# Fitting a minibinder to a strand of SixA

A phenylalanine offers its aromatic ring from a strand near the C-terminus of SixA, a phosphohistidine phosphatase from Actinomycetota. That strand and its neighbouring loops are the target for a 63-residue minibinder. All structures and binding outcomes here are computed, not measured in a laboratory.

Target sequence: MVKNLILIRHGKAEPGSLDQLDEERRLTHQGLDALRAPTGFARGVSLMDDSEREHAQVWVSPAVRTHQTAQALLHVIGERPLVDKGCLWEQDSVAFLDELEQSDAQTVIAVGHIPFMNDMVELLSGACIGFKPGAMAKLSLSDPLQPGCADLSWFVQGPKA

Starting binder: MEYYILDLNKKTIKAEDDDTPIELSDELLKDGGFISTSDDPDEPSDKISLPKRQAEKLLEKKK

Here is the predicted structure of the unmutated complex.
Amino acid sequence: MVKNLILIRHGKAEPGSLDQLDEERRLTHQGLDALRAPTGFARGVSLMDDSEREHAQVWVSPAVRTHQTAQALLHVIGERPLVDKGCLWEQDSVAFLDELEQSDAQTVIAVGHIPFMNDMVELLSGACIGFKPGAMAKLSLSDPLQPGCADLSWFVQGPKA
Amino acid sequence: MEYYILDLNKKTIKAEDDDTPIELSDELLKDGGFISTSDDPDEPSDKISLPKRQAEKLLEKKK
Repeated sequence: MVKNLILIRHGKAEPGSLDQLDEERRLTHQGLDALRAPTGFARGVSLMDDSEREHAQVWVSPAVRTHQTAQALLHVIGERPLVDKGCLWEQDSVAFLDELEQSDAQTVIAVGHIPFMNDMVELLSGACIGFKPGAMAKLSLSDPLQPGCADLSWFVQGPKA
Repeated sequence: MEYYILDLNKKTIKAEDDDTPIELSDELLKDGGFISTSDDPDEPSDKISLPKRQAEKLLEKKK
């Protein structure tokens, strides 16, 4: 049962255009650089304990920008498989919670989008936060998983891009 | 439920219906796991609404 949930909003992305599918939008150069800077993912990762860093599964929305974001994270926490989760792309809270309940992982890092990330923190913990691009939040989940019962253990606002 | 407003830019916390914020040190915020990207104290996106139980956990670390 997942005990540690880390939620990440993808980094700053290029604006959309009529000639590009939304899932193909890339991070801006500035957005990617911001994640890699000392004020980027290194800050939030320093708040993870060693077990979380070593054993976390990384769930990713199946979009280019979220995958680029996850790859920047892997440079800090170490290489591992990225697991595509359609519920992150669809922003489907019911499906996401079901995936958490079915998982054998103790720690999950989920890379996705707003408003889902804001809504999930509020649903699980009651805290109201706003994710900027690249923001990270850790929830310590209840057992059994119940709305309002998680703790927001830490929050690192996204870096300036 | 009773809520507290954590202002990461002003480095204060107060009950939602209270006009008297408590100042927090940079050290307490960092040790509590709350890190902002902004130096601007008026940055509105860095205000966080916390349930009372979580606000009390943060304030316990002040000891």

The binder's Gly33 and Ile35 form backbone hydrogen bonds with the target's Phe155, a binder strand pairs with Cys128, and a binder helix faces Asp151. Residues numbered above 63 always belong to the target. Each mutant is made from, and compared with, the incumbent: the best binder so far.

## 1. L8S, F34T and S38D

Binder Phe34 rests against Phe155, while Leu8 grazes that ring and Ser38 grazes Lys160. What happens when they become threonine, serine and aspartate, respectively?

Predicted binding is far weaker, with no reliable pose, so the starting design stays. Losing hydrophobic cover around Phe155 is a plausible cause, though the substitutions cannot be separated.

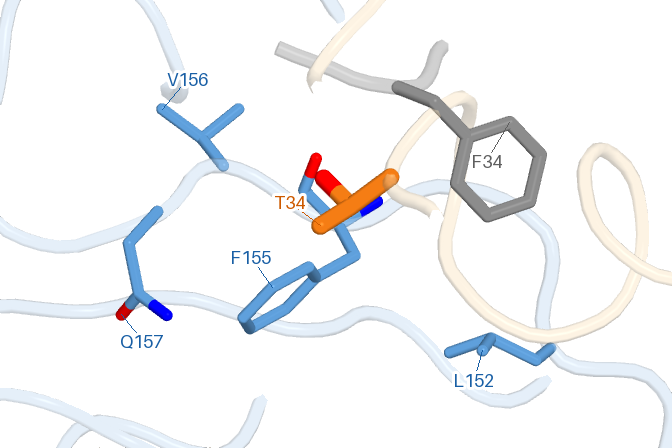
F34T laid onto the earlier pose, with the old side chain gray, the new one orange and target residues, including Phe155, blue. These views use one predicted model apiece and draw its polar contacts as dashes; only those that persist from model to model count as bonds in the text.

## 2. I35L

Binder Ile35 lies against the target's Arg43 and Val156. Does its isomer, leucine, behave differently?

Predicted affinity is higher, making this the incumbent. Leu35 keeps the same partners, while binder Leu8 now settles against Phe155 and Phe34 against Leu152. Moving the side chain's branch outward may help its neighbours fit.

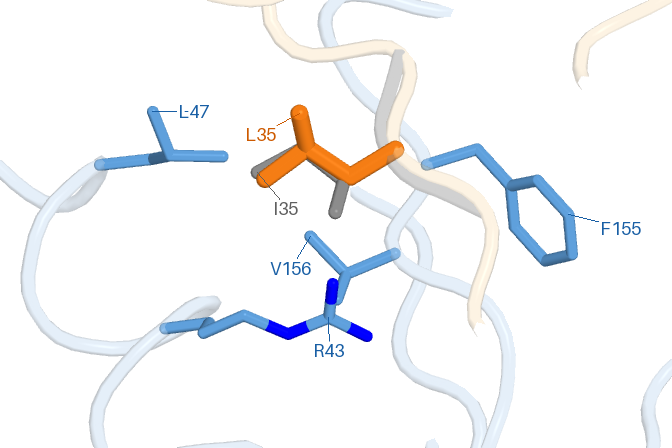
I35L among target Arg43, Leu47, Phe155 and Val156.

## 3. E43S and K47Q

Binder Glu43 forms a salt bridge with Lys132, and binder Lys47 brushes Cys128. What if both lose their charge?

Predicted binding is essentially unchanged, and the incumbent stays. Ser43 has no lasting target contact and Gln47 remains marginal, suggesting that the salt bridge contributes little here.

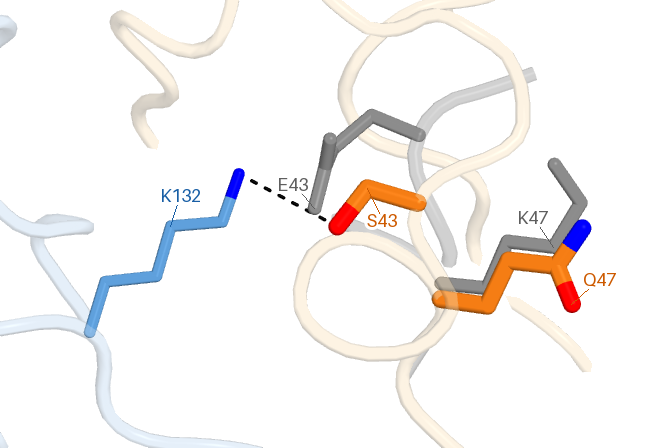
E43S and K47Q with target Lys132.

## 4. L50M

How does flexible methionine compare with binder Leu50, which only skims Ala127 and Leu152?

Predicted affinity holds level, so leucine remains. Met50 grazes Ala127; elsewhere, binder Phe34 gains packing with Ser153 and Ser49 loses it with Cys128. A similarly sized hydrophobic side chain seems tolerable.

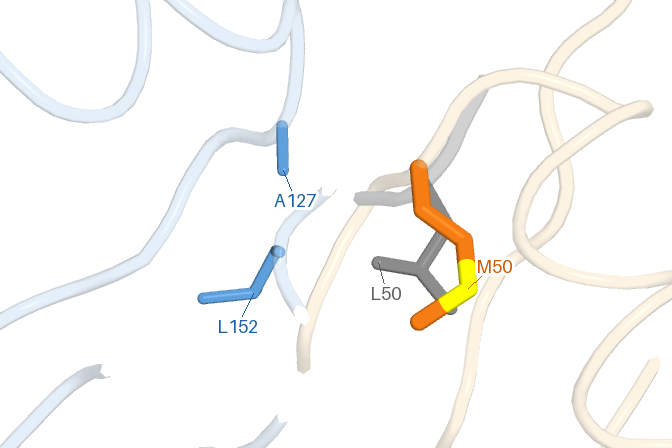
L50M near target Ala127 and Leu152.

## 5. S49V

Binder Ser49 lies against Cys128, with a hydrogen bond between their backbones. Does valine make a difference?

There is no real change in predicted binding, and the substitution is dropped. Val49 preserves both contacts, although binder Glu43 loses its salt bridge. The pairing probably depends mainly on the backbone.

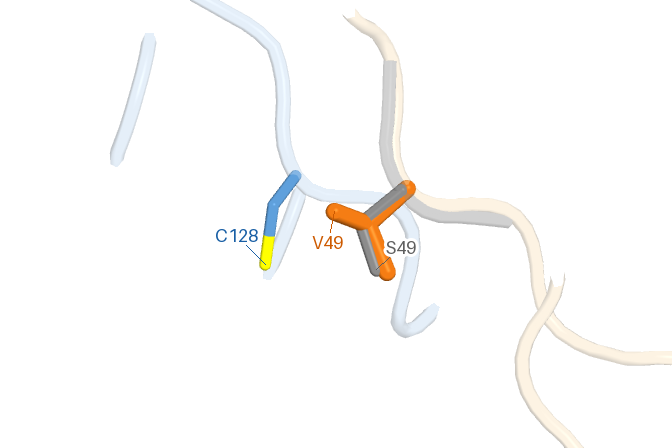
S49V beside target Cys128.

## 6. T20E, E43F and S45A

In the binder, Thr20 has no stable target contact, Glu43 pairs with Lys132, and Ser45's backbone bonds to Gln157. What comes of adding charge at the first and making the others nonpolar?

Predicted affinity is lower, and the mutant is set aside. Glu20 finds no partner, Phe43 leans on Lys132, and Ala45 keeps the backbone bond while meeting Gly130. These contacts don't explain the decline, since losing the salt bridge was tolerated earlier.

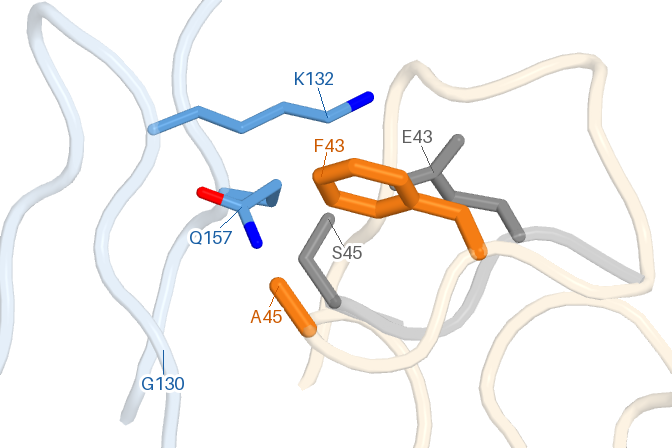
S45A and E43F with target Gly130, Lys132 and Gln157.

## 7. L50Y

Binder Leu50 makes only glancing contact with Ala127 and Leu152. What does a larger, aromatic side chain do?

Predicted binding becomes much weaker, and no dependable complex emerges. Leucine stays. Since methionine was tolerated, tyrosine's rigid bulk or its hydroxyl may disturb the packing around this strand.

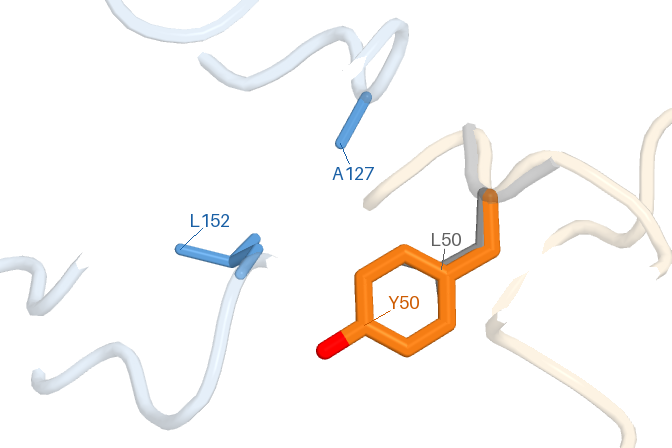
L50Y near target Ala127 and Leu152.

## 8. K10R and T37D

Binder Thr37 touches Gly158 and Pro159 and bonds to the Gly158 backbone; Lys10 has no regular target partner. How do aspartate at 37 and arginine at 10 fare?

The pair gives higher predicted affinity and is carried forward. Asp37 contacts the target's Thr39 and Lys160 and forms a salt bridge with its Arg43. Binder Asp39 now pairs with Lys160, while Ser36 trades its bond to target Arg43 for packing against Gln157. Arg10 stays unengaged, so charge matching is the likelier explanation, though it is not isolated.

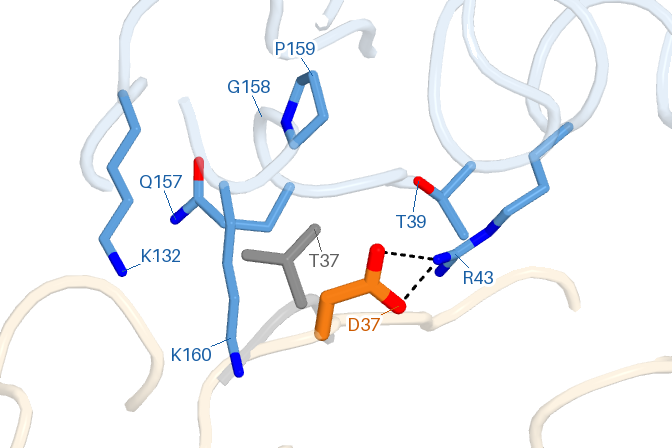
T37D with target Thr39, Arg43, Gly158, Pro159 and Lys160.

## 9. S36T and I48V

Binder Ser36 rests on Gln157, and Ile48 on Ile129 and Phe155. What if the first gains a carbon and the second loses one?

Predicted binding is stronger, and both join the incumbent. Val48 keeps its hydrophobic partners, while Thr36 only brushes target Arg43 and Gln157. Binder Asp37 gains contact with Pro159 and a bond to the Lys160 backbone, as Leu35 loses Val156. The loop may be seating better, through either substitution or both.

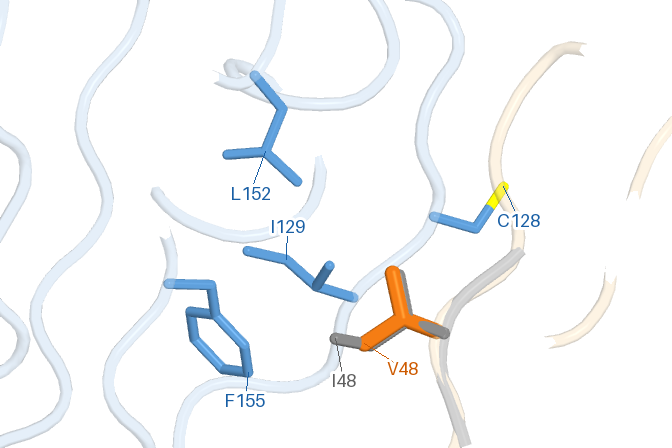
I48V among target Cys128, Ile129, Leu152 and Phe155.

## 10. F34Y, D37T and R53S

Binder Phe34 now spans Leu152 through Phe155, Asp37 bonds to target Thr39 and Lys160, and binder Arg53 pairs with Asp151. What follows from changing all three?

Predicted affinity is far lower, leaving the incumbent in place. Tyr34 scarcely reaches Leu152 and Phe155, Thr37 returns to Gly158 and Pro159, and Ser53 disengages. A hydroxyl may suit the hydrophobic patch poorly, but any of these changes could contribute.

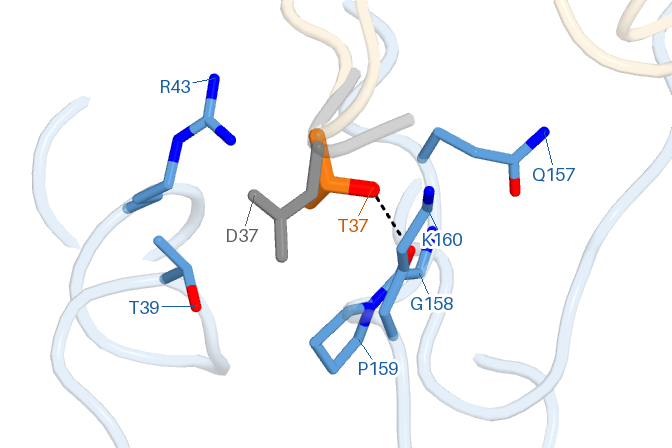
D37T with target Thr39, Arg43, Gly158, Pro159 and Lys160.

## 11. F34K, L35A and L50M

Binder Phe34 covers the Phe155 strand, Leu35 meets target Arg43, and binder Leu50 skims Ala127 and Leu152. How do lysine, alanine and methionine compare?

The mutant has much weaker predicted binding and no credible pose, so it is discarded. L50M alone was neutral, which points toward the loss of hydrophobic bulk at 34 and 35.

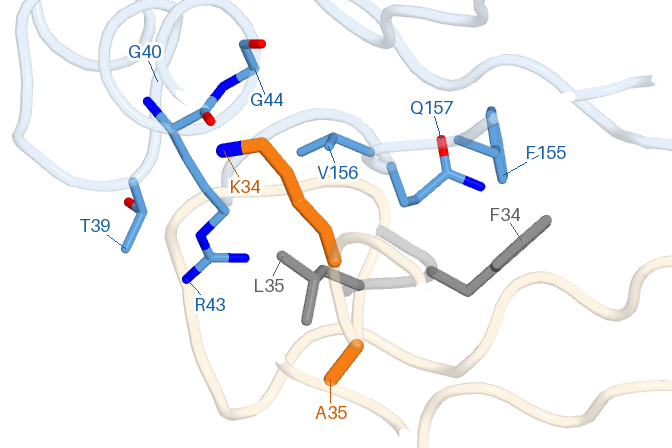
F34K and L35A laid onto the earlier pose, near target Arg43, Phe155 and Val156.

## 12. T36E and P51S

Binder Thr36 lightly touches target Arg43 and Gln157, while binder Pro51 sits against Gly126 and Ala127. What do glutamate and serine bring?

Predicted affinity is sharply lower, and neither is kept. The binder cannot be placed with confidence. Losing proline's packing and rigidity could be responsible, as could the longer, charged residue at 36.

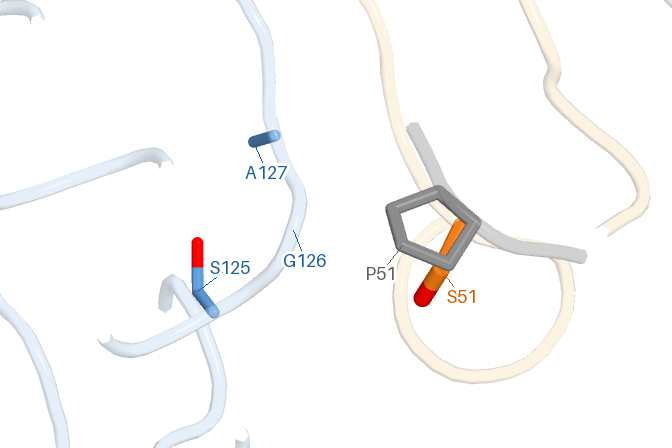
P51S beside target Ser125, Gly126 and Ala127.

## 13. L28F, E43D and S49K

In the incumbent, Leu28 has no lasting target contact, Glu43 touches Lys132 without a salt bridge, and Ser49 pairs with Cys128. What is the effect of replacing them together?

Stronger predicted binding makes this the incumbent. Asp43 forms a salt bridge with Lys132, Lys49 retains the Cys128 contacts, and Phe28 stays off the target. The shorter acid may position its charge better, but a bridge here was dispensable earlier, so the other substitutions may matter too.

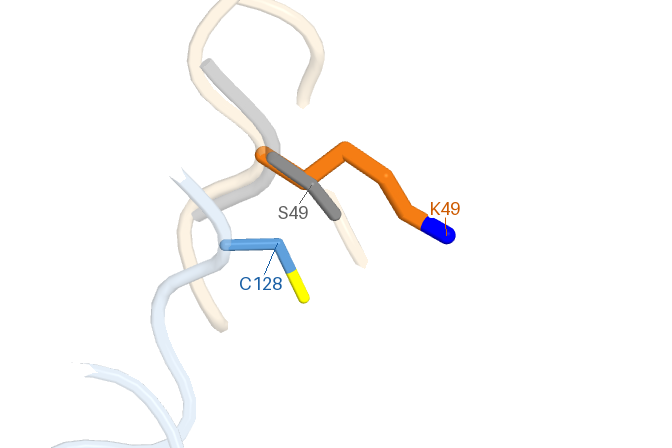
S49K beside target Cys128.

## 14. N9T, G32V and E60A

Binder Gly32 grazes Ser153 and Trp154, while Asn9 and Glu60 have no consistent target partners. Do such peripheral positions matter?

Predicted affinity comes out higher, and all three are retained. Their own contacts are unchanged, but binder Asp37 regains a salt bridge to target Arg43, and binder Asp46 bonds to Gln157. The effect may be indirect, with no clear source.

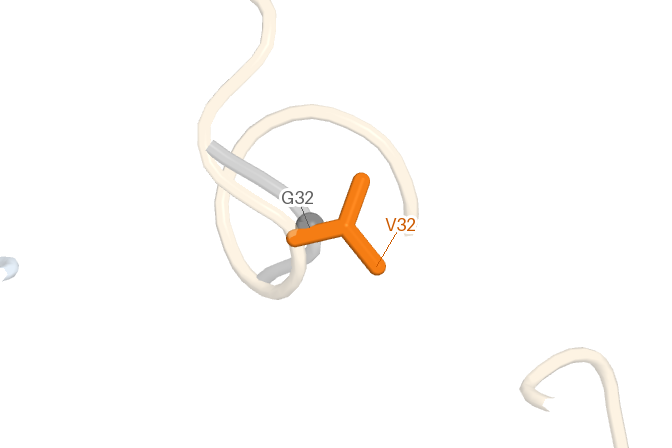
G32V, with no target residue close enough to draw.

## 15. G33I

Binder Gly33 makes a backbone hydrogen bond with Phe155. What happens when it acquires a branched side chain?

Predicted binding is far weaker, so glycine stays. Ile33 keeps the bond and adds packing against target Leu47 and Trp154, and binder Arg53 gains hydrogen bonds. However, binder Leu35 and Asp37 lose contacts with target Arg43 and Thr39, respectively. The extra bulk probably displaces the loop, at a cost the new contacts cannot repay.

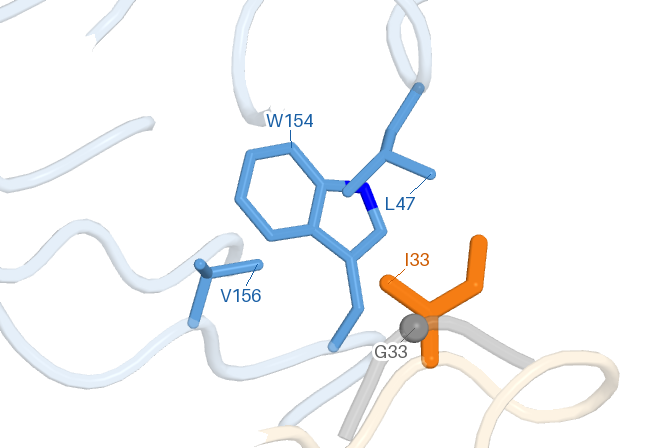
G33I among target Leu47, Trp154 and Val156.

## 16. D31G and R53Y

Binder Asp31 brushes target Leu47, and binder Arg53 forms a salt bridge with Asp151. What if both charges go?

Predicted affinity is about the same, and the incumbent stands. Gly31 has no stable contact, while Tyr53 hydrogen-bonds to Asp151, perhaps compensating for the lost bridge.

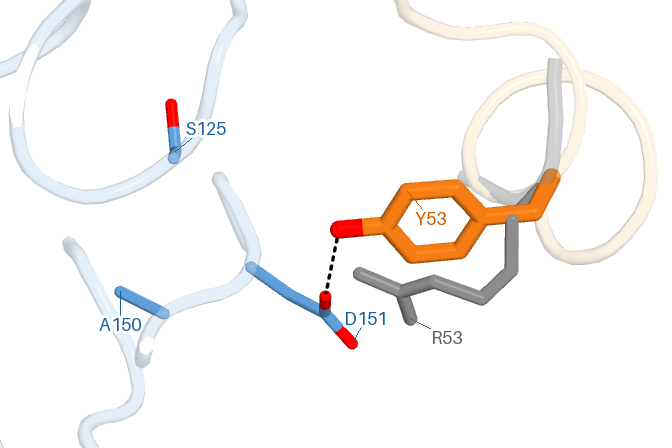
R53Y with target Ser125, Ala150 and Asp151.

## 17. D43E, Q54K and K57N

Binder Asp43 pairs with Lys132, Gln54 bonds to the backbones of Ser125 and Leu152, and Lys57 pairs with Asp151. What comes of lengthening the acid and moving the lysine back a helical turn?

Predicted binding is weaker, and none is adopted. Lys54 bridges to Asp151 and keeps the Leu152 bond but loses Ser125. Asn57 disengages, Glu43 merely touches Lys132, and binder Asp37 and Arg53 lose their salt bridges. One new ion pair probably cannot replace that network.

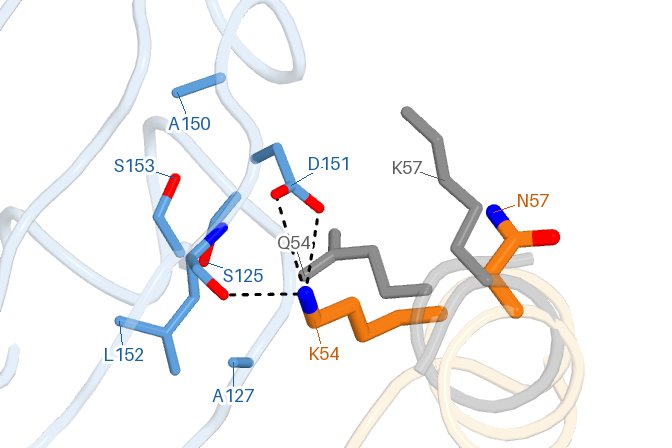
Q54K and K57N near target Ser125, Asp151 and Leu152.

## What this target wants

The best design is mutant 14, with far higher predicted affinity than the start and a confidently modelled interface. It carries N9T, K10R, L28F, G32V, I35L, S36T, T37D, E43D, I48V, S49K and E60A.

Final binder: MEYYILDLTRKTIKAEDDDTPIELSDEFLKDVGFLTDSDDPDDPSDKVKLPKRQAEKLLAKKK

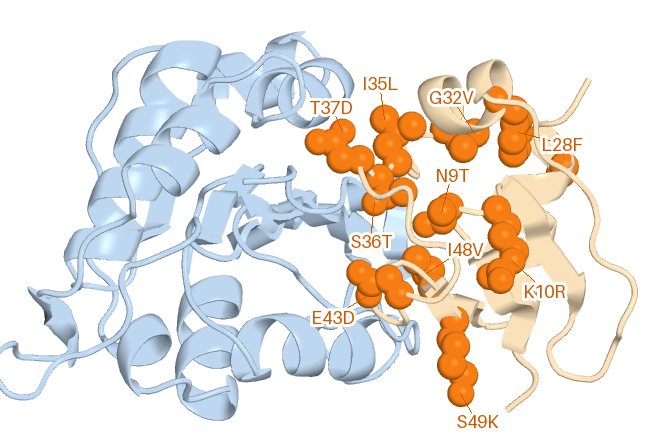
The final complex, with the target pale blue, the binder pale orange and side chains that differ from the start as orange spheres.

The predictions favor backbone pairing along the target's Phe155 strand, surrounded by hydrophobic side chains. In the binder, that means glycine at 33, phenylalanine at 34 and leucine at 35, with Leu8 and Val48 against the target's ring. A second backbone pairing, from position 49 to Cys128, accepts varied side chains. Beside it, leucine or methionine suits position 50, and Pro51 covers Gly126 and Ala127.

Around this core, the favored designs match charges, although the evidence comes from combined substitutions. Binder aspartates at 37, 39, 43 and 46 face the target's Arg43, Lys160 and Lys132. Binder Arg53 and Lys57 meet Asp151, while Gln54 bonds to the nearby target backbone.

The predictions argue most directly against isoleucine at 33 and tyrosine at 50. They also disfavor, less specifically, combinations that replace Phe34 or Pro51 or rearrange the polar residues at 54 and 57.